# Side-chain swaps in a minibinder against the head-tail adaptor protein

Target, the head-tail adaptor protein: MSRPRLNRLLVLEEAVRVADGAGGHRLDWQAKGEVWAEVTAGSGSERAGEFVTLASVPFTIVVRAAPVGAARRPRPEQRFREGARIFRILAVAERDREGHYLSCFAREEVVA

Starting binder: SEEERQKILKKLRKFLKKQSKYMSEDEIEDLYLEIEDTSRNAAENGIKDKAEKSFVKFFKDYVSDKKKRKEFKKLLKELLAAQ

Modelled complex:
């Protein structure tokens, strides 16, 4: 495995369910920290192509493996934010045998 | 140069290890390793400014001493400029 180029600054966010005052719930997204990442389009079950939908675009986002339990260690169901861009994390796996990096399999939420 | 970067990284690591009153050894190592990794890309457009701001913000959340914050910022700026 080549060394990732951690050249994008992302905010890791976690959803918190809060009561909306009307008997229902909404999600508040709370920042867990900033992480440096390599962001690459594609991978997974969907690939970029001439018919890629705007609703969901696959990405692989590589970050350093913060210690287990650390606030900045990504988990499934969290998201990365880069300005207005949102990347929902679907799965996380170790990228290298030594466990220095994590591959976050994500989908960008693109809204018209 | 890589030689300059490595010299400054050694100084930074020694400085961070002295912050054990404010940060655990795991937190110190985690911060050091992310700075080391990110600094490899400092020549890329926009990275120096973002890295300086992001890491200084992170350090300030742990370390309240203004002199230590100032020294961290100085070492970080030197590191990012050494590319």
């Amino acid at each position: 495995m080549s060394r990732p180029r951690l050249n994008r600054l992302l905010v890791l966010e976690e959803a918190v369910r809060v009561a909306d005052g009307a008997g229902g719930h909404r999600l508040d997204w709370q920042a867990k920290g900033e992480v440096w990442a390599e962001v690459t389009a594609g991978s997974g079950s969907e690939r970029a192509g001439e018919f890629v939908t705007l609703a969901s675009v696959p990405f692989t986002i590589v970050v350093r493996a913060a210690p287990v339990g650390a606030a900045r260690r990504p988990r499934p169901e969290q998201r990365f934010r880069e300005g207005a861009r949102i990347f929902r994390i679907l799965a996380v796996a170790e990228r290298d045998r030594e466990g220095h990096y994590l591959s976050c399999f994500a989908r960008e939420e693109v809204v018209a | 140069s890589e030689e300059e970067r490595q010299k400054i990284l050694k100084k930074l690591r020694k400085f961070l290890k002295k912050q054990s009153k404010y940060m655990s050894e795991d937190e110190i190592e985690d911060l050091y390793l992310e700075i080391e990794d990110t600094s490899r890309n400092a020549a890329e457009n926009g990275i120096k400014d973002k890295a300086e701001k992001s890491f200084v913000k992170f350090f300030k959340d742990y370390v309240s001493d203004k002199k230590k914050r100032k020294e961290f910022k100085k070492l970080l700026k030197e590191l990012l400029a050494a590319q």

All structures and outcomes here are computed predictions, and none comes from measuring affinity.

## T38V

What is the expected affinity change for the T38V mutant? An increase over the starting binder. Position 38, in the binder's second helix, rests against the target's W36 before and after the swap. Valine has nearly the shape of threonine, with a methyl in place of the hydroxyl, which probably suits the largely nonpolar tryptophan ring better. This mutant becomes the incumbent, the best design so far and the base for further swaps.

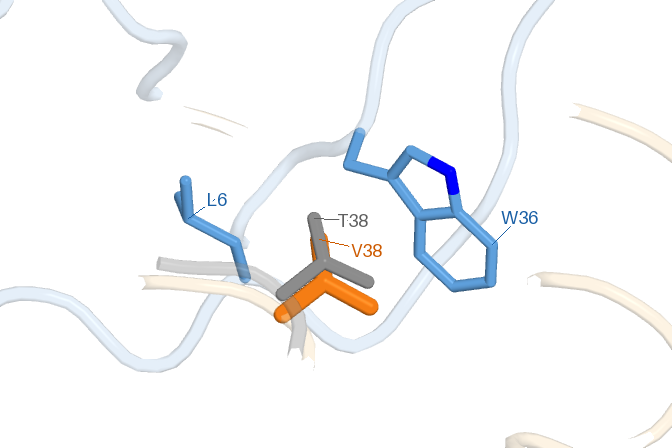
T38V beside the target's L6 and W36, with the old side chain gray, the new one orange and target residues blue. The close-ups each come from a single predicted structure, whose polar contacts are dashed; a bond that most other predictions lack is treated as absent in the text.

## K57M

If the incumbent acquires K57M, which way would predicted binding move? Downward, most likely. K57, in the binder's third helix, only grazes the target's E34, and methionine finds no lasting partner. Elsewhere, binder N45, K50 and S54 gain contact with the target's N7, L9 and W36, respectively. Losing a positive charge near a glutamate may be the cost, though so faint a contact explains little. K57 stays.

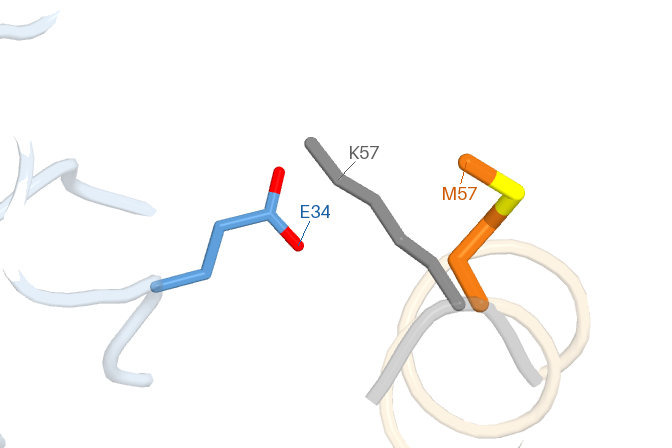
K57M with the target's E34.

## N41V

How does N41V change binding to the target? It is predicted to boost it. N41, in the second helix, hydrogen-bonds to the backbone of the target's L6 and touches N7. Valine gives up that bond but lies against both R5 and N7. Binder N45 also gains a hydrogen bond to N7, and K50 meets the target's L9. A compact nonpolar group seems to fit this loop and strand better than the amide does. N41V joins the incumbent.

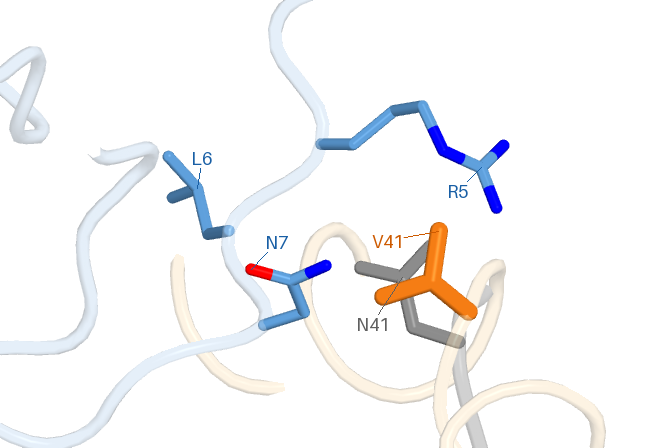
N41V with the target's R5, L6 and N7.

## V38Y

What affinity change is expected from V38Y? A large decrease. Valine sits against the target's W36, whereas with tyrosine the binder cannot be placed reliably on the target. There are no new contacts to interpret, but the ring is plausibly too big for the space beside W36. The incumbent keeps V38.

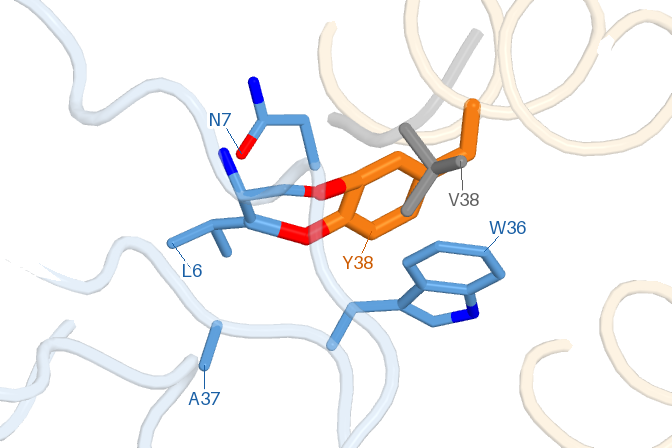
V38Y with the target's L6, N7, W36 and A37.

## V41Q

Were the incumbent to take on V41Q, where would modelled binding go? Sharply downward. Glutamine only brushes the target's R5, where valine lies against both R5 and N7. Binder N45 also shifts its hydrogen bond from N7 to R5. Since asparagine and glutamine both trail valine, this spot appears to prefer a short nonpolar side chain to an amide. V41 stays.

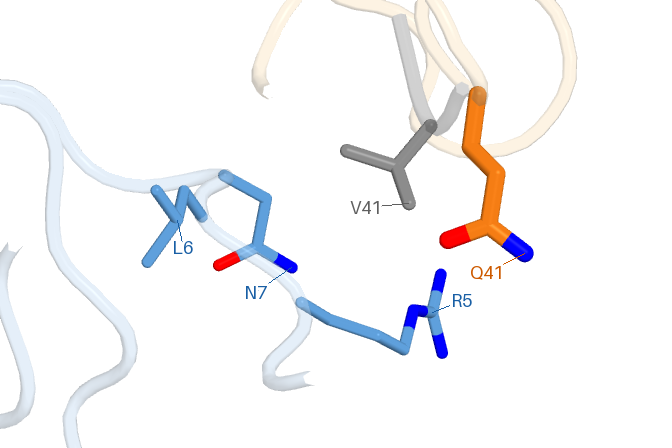
V41Q with the target's R5, L6 and N7.

## F55V

What does F55V do to binding? It erodes it badly, by prediction. F55, in the third helix, leans on the target's W36, and valine makes no steady contact. Binder E34 also loses its hydrogen bond to the W36 backbone, while binder E36 and K57 lose salt bridges to the target's R3 and E34, respectively. The large ring probably both covers the tryptophan and steadies the surrounding interface. F55 is retained.

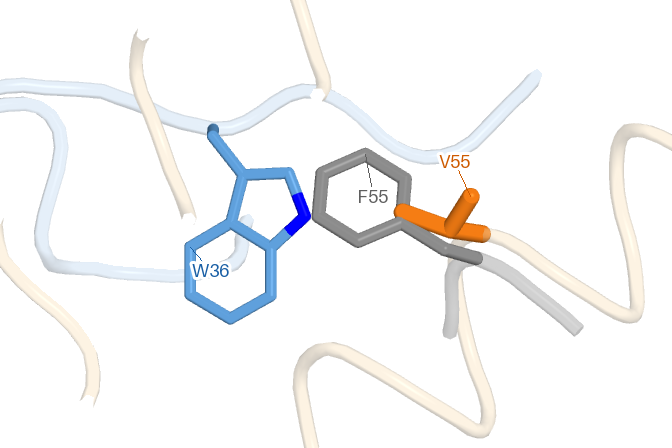
F55V with the target's W36.

## L33N+E36P+K50T

What is the expected affinity change for L33N+E36P+K50T? A steep decrease. In the incumbent's second helix, L33 touches the target's R64 and E36 pairs with R3, while K50 in the third lies across L9 and W36. The mutant has no dependable bound position. Proline within a helix is a natural suspect, since it cannot donate a backbone hydrogen bond, but the swaps are not tested separately. None is kept.

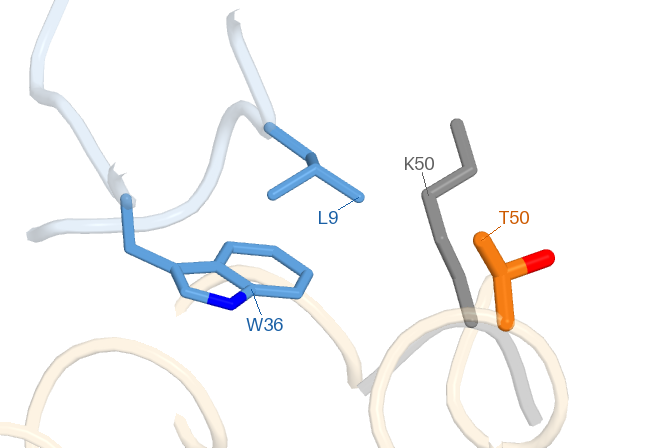
K50T with the target's L9 and W36, the mutant laid onto the earlier design's pose.

## R40M+K50V+F58E

If the incumbent gains R40M+K50V+F58E, which way would predicted binding move? Far downward. Binder R40, in the second helix, touches the target's R3, and F58, in the third, touches R72. Neither replacement holds a contact, although each looks electrostatically kinder to an arginine. The binder shifts position, S54 leaves the target's W36, and V50 skims P76, E77, L90 and A91 instead of lying on L9 and W36. No single swap can be blamed, and the incumbent stands.

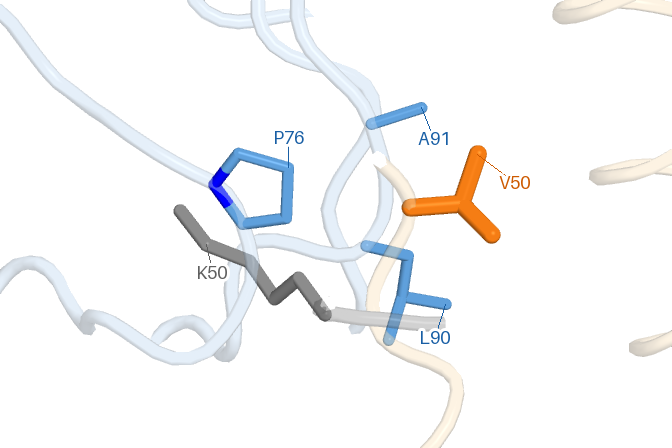
K50V with the target's P76, L90 and A91, the old binder laid onto the new pose.

## E44A+N45Q+K50F

How does E44A+N45Q+K50F alter binding? It is predicted to weaken it greatly. Alanine removes the salt bridge from binder E44, in the second helix, to the target's R5. Q45 preserves the hydrogen bond to N7, and F50 still covers L9 and W36, yet binder S54 loses its hold on the target's L9, E34 and W36. The missing charge pair or crowding by the new ring could be responsible. The set is dropped.

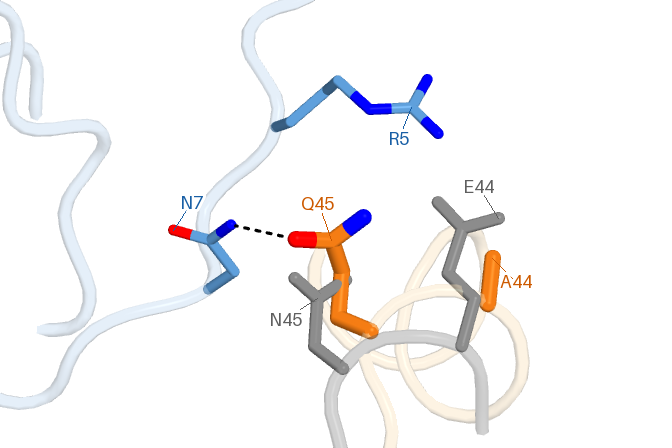
N45Q and E44A with the target's R5 and N7.

## A51W

What should A51W do to computed affinity? Lower it substantially. A51, in the third helix, sits directly against the target's W36, and with tryptophan there no trustworthy complex emerges. Alanine's lone methyl probably allows a close approach that a double ring would block. The incumbent keeps A51.

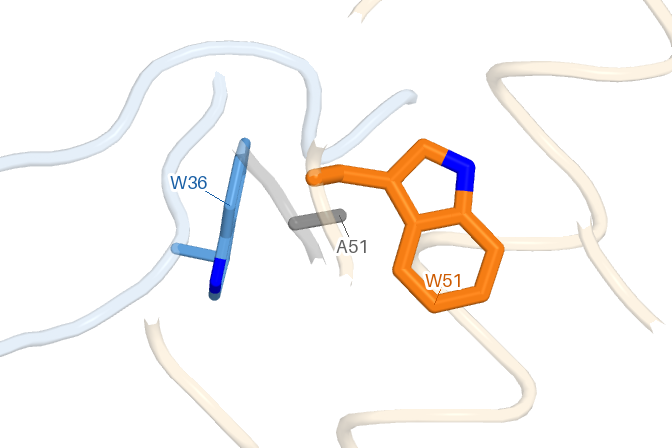
A51W with the target's W36, the mutant laid onto the earlier design's pose.

## D26N+L33A+F55L

Suppose the incumbent picks up D26N+L33A+F55L: where does predicted binding head? Well downward. Binder position 26, in the second helix, slips to a glancing contact with the target's P67, while A33 still reaches R64. L55 hardly meets W36, although binder S54 gains a hydrogen bond to it. Thinner cover of the tryptophan would echo F55V, but the other swaps may contribute. All are discarded.

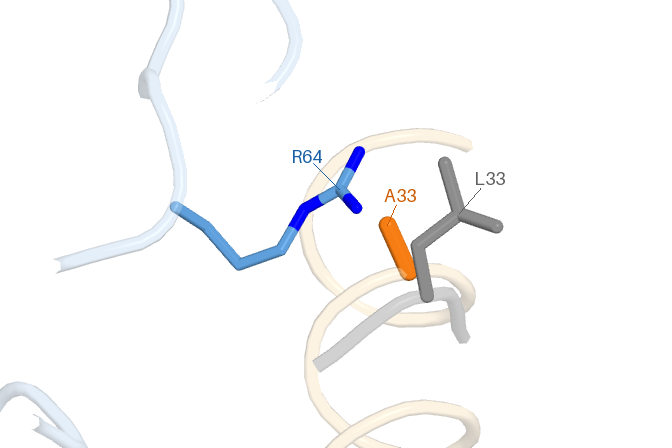
L33A with the target's R64.

## V38W

How does V38W affect binding to the target? It is expected to erode it severely. Valine's contact with the target's W36 gives way to a model with no credible placement of the binder. Tyrosine does the same, which strengthens the inference that position 38 has room for a small branched side chain but not an aromatic one. V38 remains.

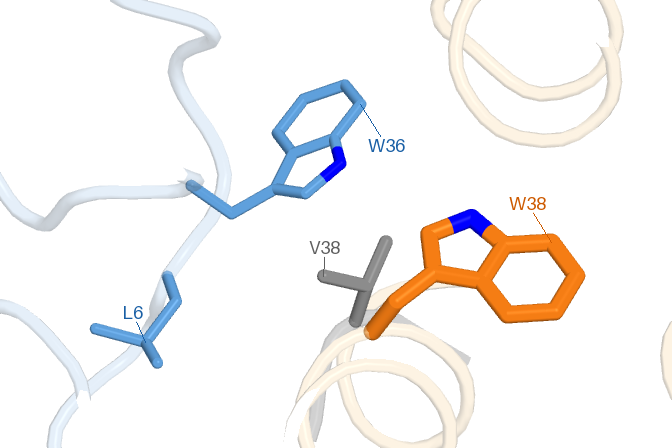
V38W with the target's L6 and W36.

## D30Y+L33Y+F58H

What is the expected affinity change for D30Y+L33Y+F58H? An increase. Binder D30, in the second helix, touches the target's A66 and P67 and forms a salt bridge with R72. Tyrosine loses the charge but spreads over R64, A65, A66, P67 and R72. Y33 and H58 keep their predecessors' contacts with R64 and R72, respectively.

Binder D61 now pairs with R72 and S54 hydrogen-bonds to the target's W36, while binder E34 and D37 lose salt bridges to R72 and R64. Aromatic rings can lie well against proline and the flat ends of arginines, which may explain the gain, though no swap earns individual credit. All three enter the incumbent.

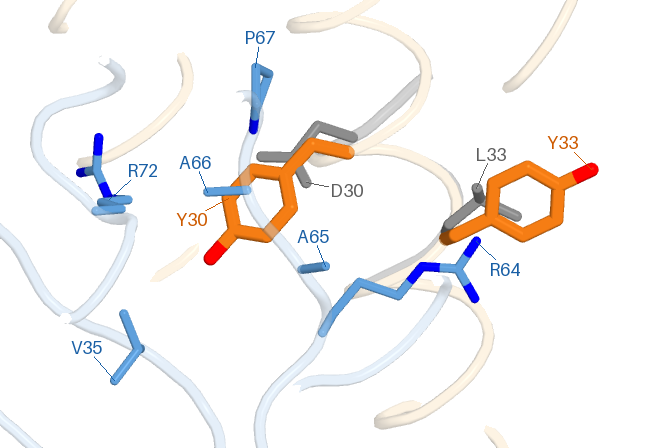
D30Y and L33Y with the target's V35, R64, A65, A66, P67 and R72.

## Y33E+A51T+S54L

If the incumbent acquires Y33E+A51T+S54L, which way would modelled binding move? Steeply downward. E33 adds a salt bridge to the target's R64, and binder E34 and D37 regain theirs, though D61 loses its own. T51 scarcely reaches the target's W36. L54, in the third helix, touches the target's L9, E34 and W36 without serine's hydrogen bonds, and binder E34 loses its bond to the W36 backbone. Extra charge pairs apparently cannot offset a disturbed fit around the tryptophan. The incumbent is unchanged.

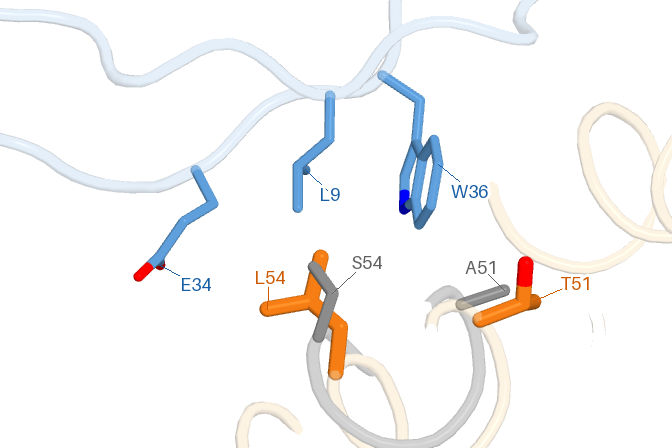
S54L and A51T with the target's L9, E34 and W36.

## V38I+N45Q+S54G

What does V38I+N45Q+S54G do to binding? The prediction is that it weakens it. I38 reaches the target's L6 as well as W36, and Q45 keeps the hydrogen bond to N7. Glycine, however, gives up serine's contacts with L9 and W36 and only grazes the target's E34. Binder V41 also comes away from R5 and N7, and binder E34 from R64. Isoleucine may nudge its helix outward, or glycine may loosen the third helix. None of these swaps is adopted.

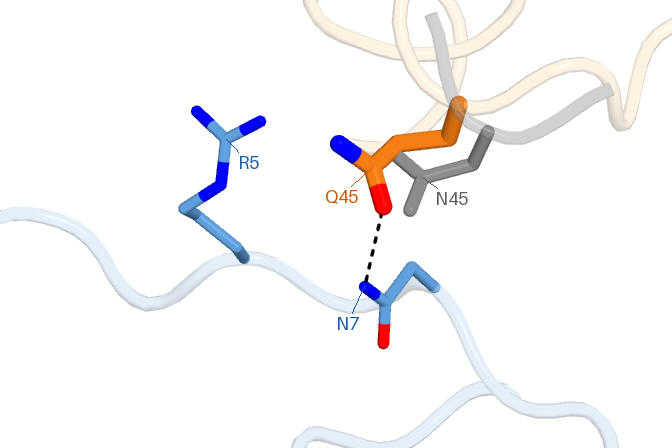
N45Q with the target's R5 and N7.

## D26I+R40W+S54T

What affinity change is predicted for D26I+R40W+S54T? None to speak of. I26 still touches the target's P67, and W40 lies on R3 and R5 without arginine's like-charge repulsion. T54 keeps contact with W36 but lacks serine's hydrogen bonds and its reach to L9. Binder Y30 and E34 gain polar links to the target's R72 as D61 loses one, and the binder's own R5 comes near the target's R3. Gains and losses may simply cancel, and the incumbent holds.

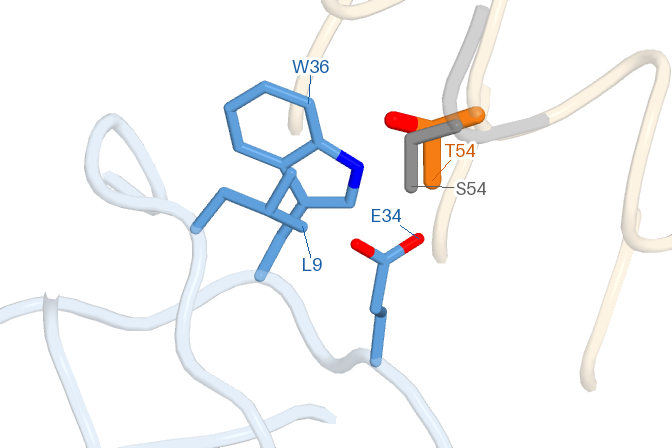
S54T with the target's L9, E34 and W36.

## E34F

With E34F added to the incumbent, where would computed binding go? Downward, most likely. Binder E34, in the second helix, touches the target's W36 and R64 and hydrogen-bonds to the W36 backbone. Phenylalanine rests on V35 and W36 but cannot make that bond. Binder D37 regains its salt bridge to R64, while Y30, S54 and F55 lose contact with R72, L9 and W36, respectively. The glutamate probably helps hold the binder in register, so it stays.

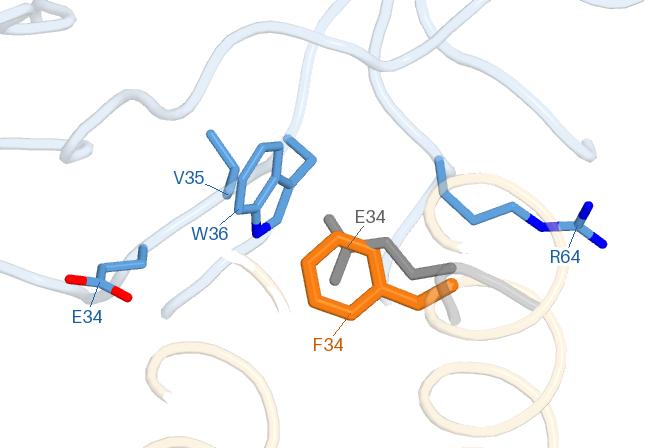
Binder swap E34F with the target's E34, V35, W36 and R64.

## K50A

How does K50A change binding? It is predicted to leave it about as is. Lysine stretches across the target's L9 and W36, while alanine makes only a faint contact with W36. The long side chain therefore seems to add little, and its loss alone is unlikely to explain the earlier mutants that change position 50. With no clear gain, K50 remains.

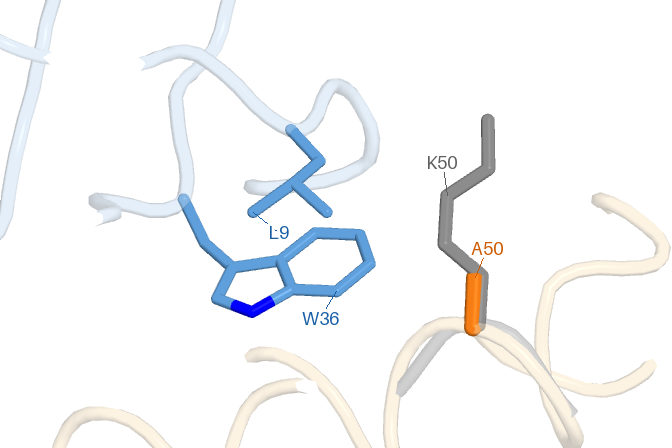
K50A with the target's L9 and W36.

## R40E

What is the expected affinity change for R40E? Essentially none. Binder R40 sits against the like-charged R3 of the target, and glutamate turns that encounter into a salt bridge. The contacts do not explain why this brings no benefit, though R3 already pairs with binder E36 and D37 and may have little use for another acid. The incumbent keeps R40.

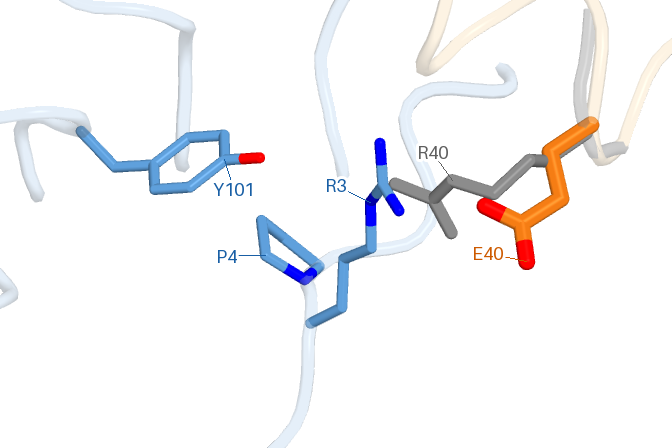
R40E with the target's R3, P4 and Y101.

## The final binder and what the target favors

Which design comes out best? The one carrying D30Y+L33Y+T38V+N41V+F58H, which has a confidently modelled interface and is predicted to bind far better than the starting binder.

Its sequence: SEEERQKILKKLRKFLKKQSKYMSEDEIEYLYYEIEDVSRVAAENGIKDKAEKSFVKHFKDYVSDKKKRKEFKKLLKELLAAQ

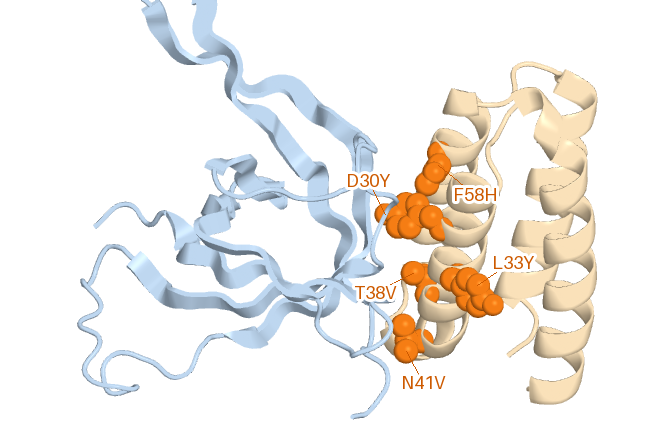
The whole final complex, with the target pale blue, the binder pale orange and side chains that differ from the start as orange spheres.

What does this target want from a binder? The predictions favor, above all, a close fit around the target's W36. On the binder, that means a small nonpolar valine at 38, alanine at 51, a large ring at 55 and a glutamate at 34 that bonds to the tryptophan's backbone. A small hydroxyl-bearing side chain seems to suit 54, although it is only varied alongside other swaps.

Along the target's R5 to N7, the predictions favor valine over an amide at binder position 41, with E44 and N45 supplying polar contacts. From R64 to R72, they favor Y30, Y33 and H58 as a set. Lysine beats methionine at 57, near the target's E34. Binder E36 and D37 pair with R3, and D37 also bonds to Y101, though neither is tested alone. Positions 40 and 50 tolerate glutamate and alanine, respectively.

What is best avoided? The models disfavor aromatic bulk at binder positions 38 and 51, shrinking F55 and trading away the backbone hydrogen bond made by binder E34. They also give little reason to chase salt bridges, since adding one to this arginine-rich surface does not by itself raise predicted affinity.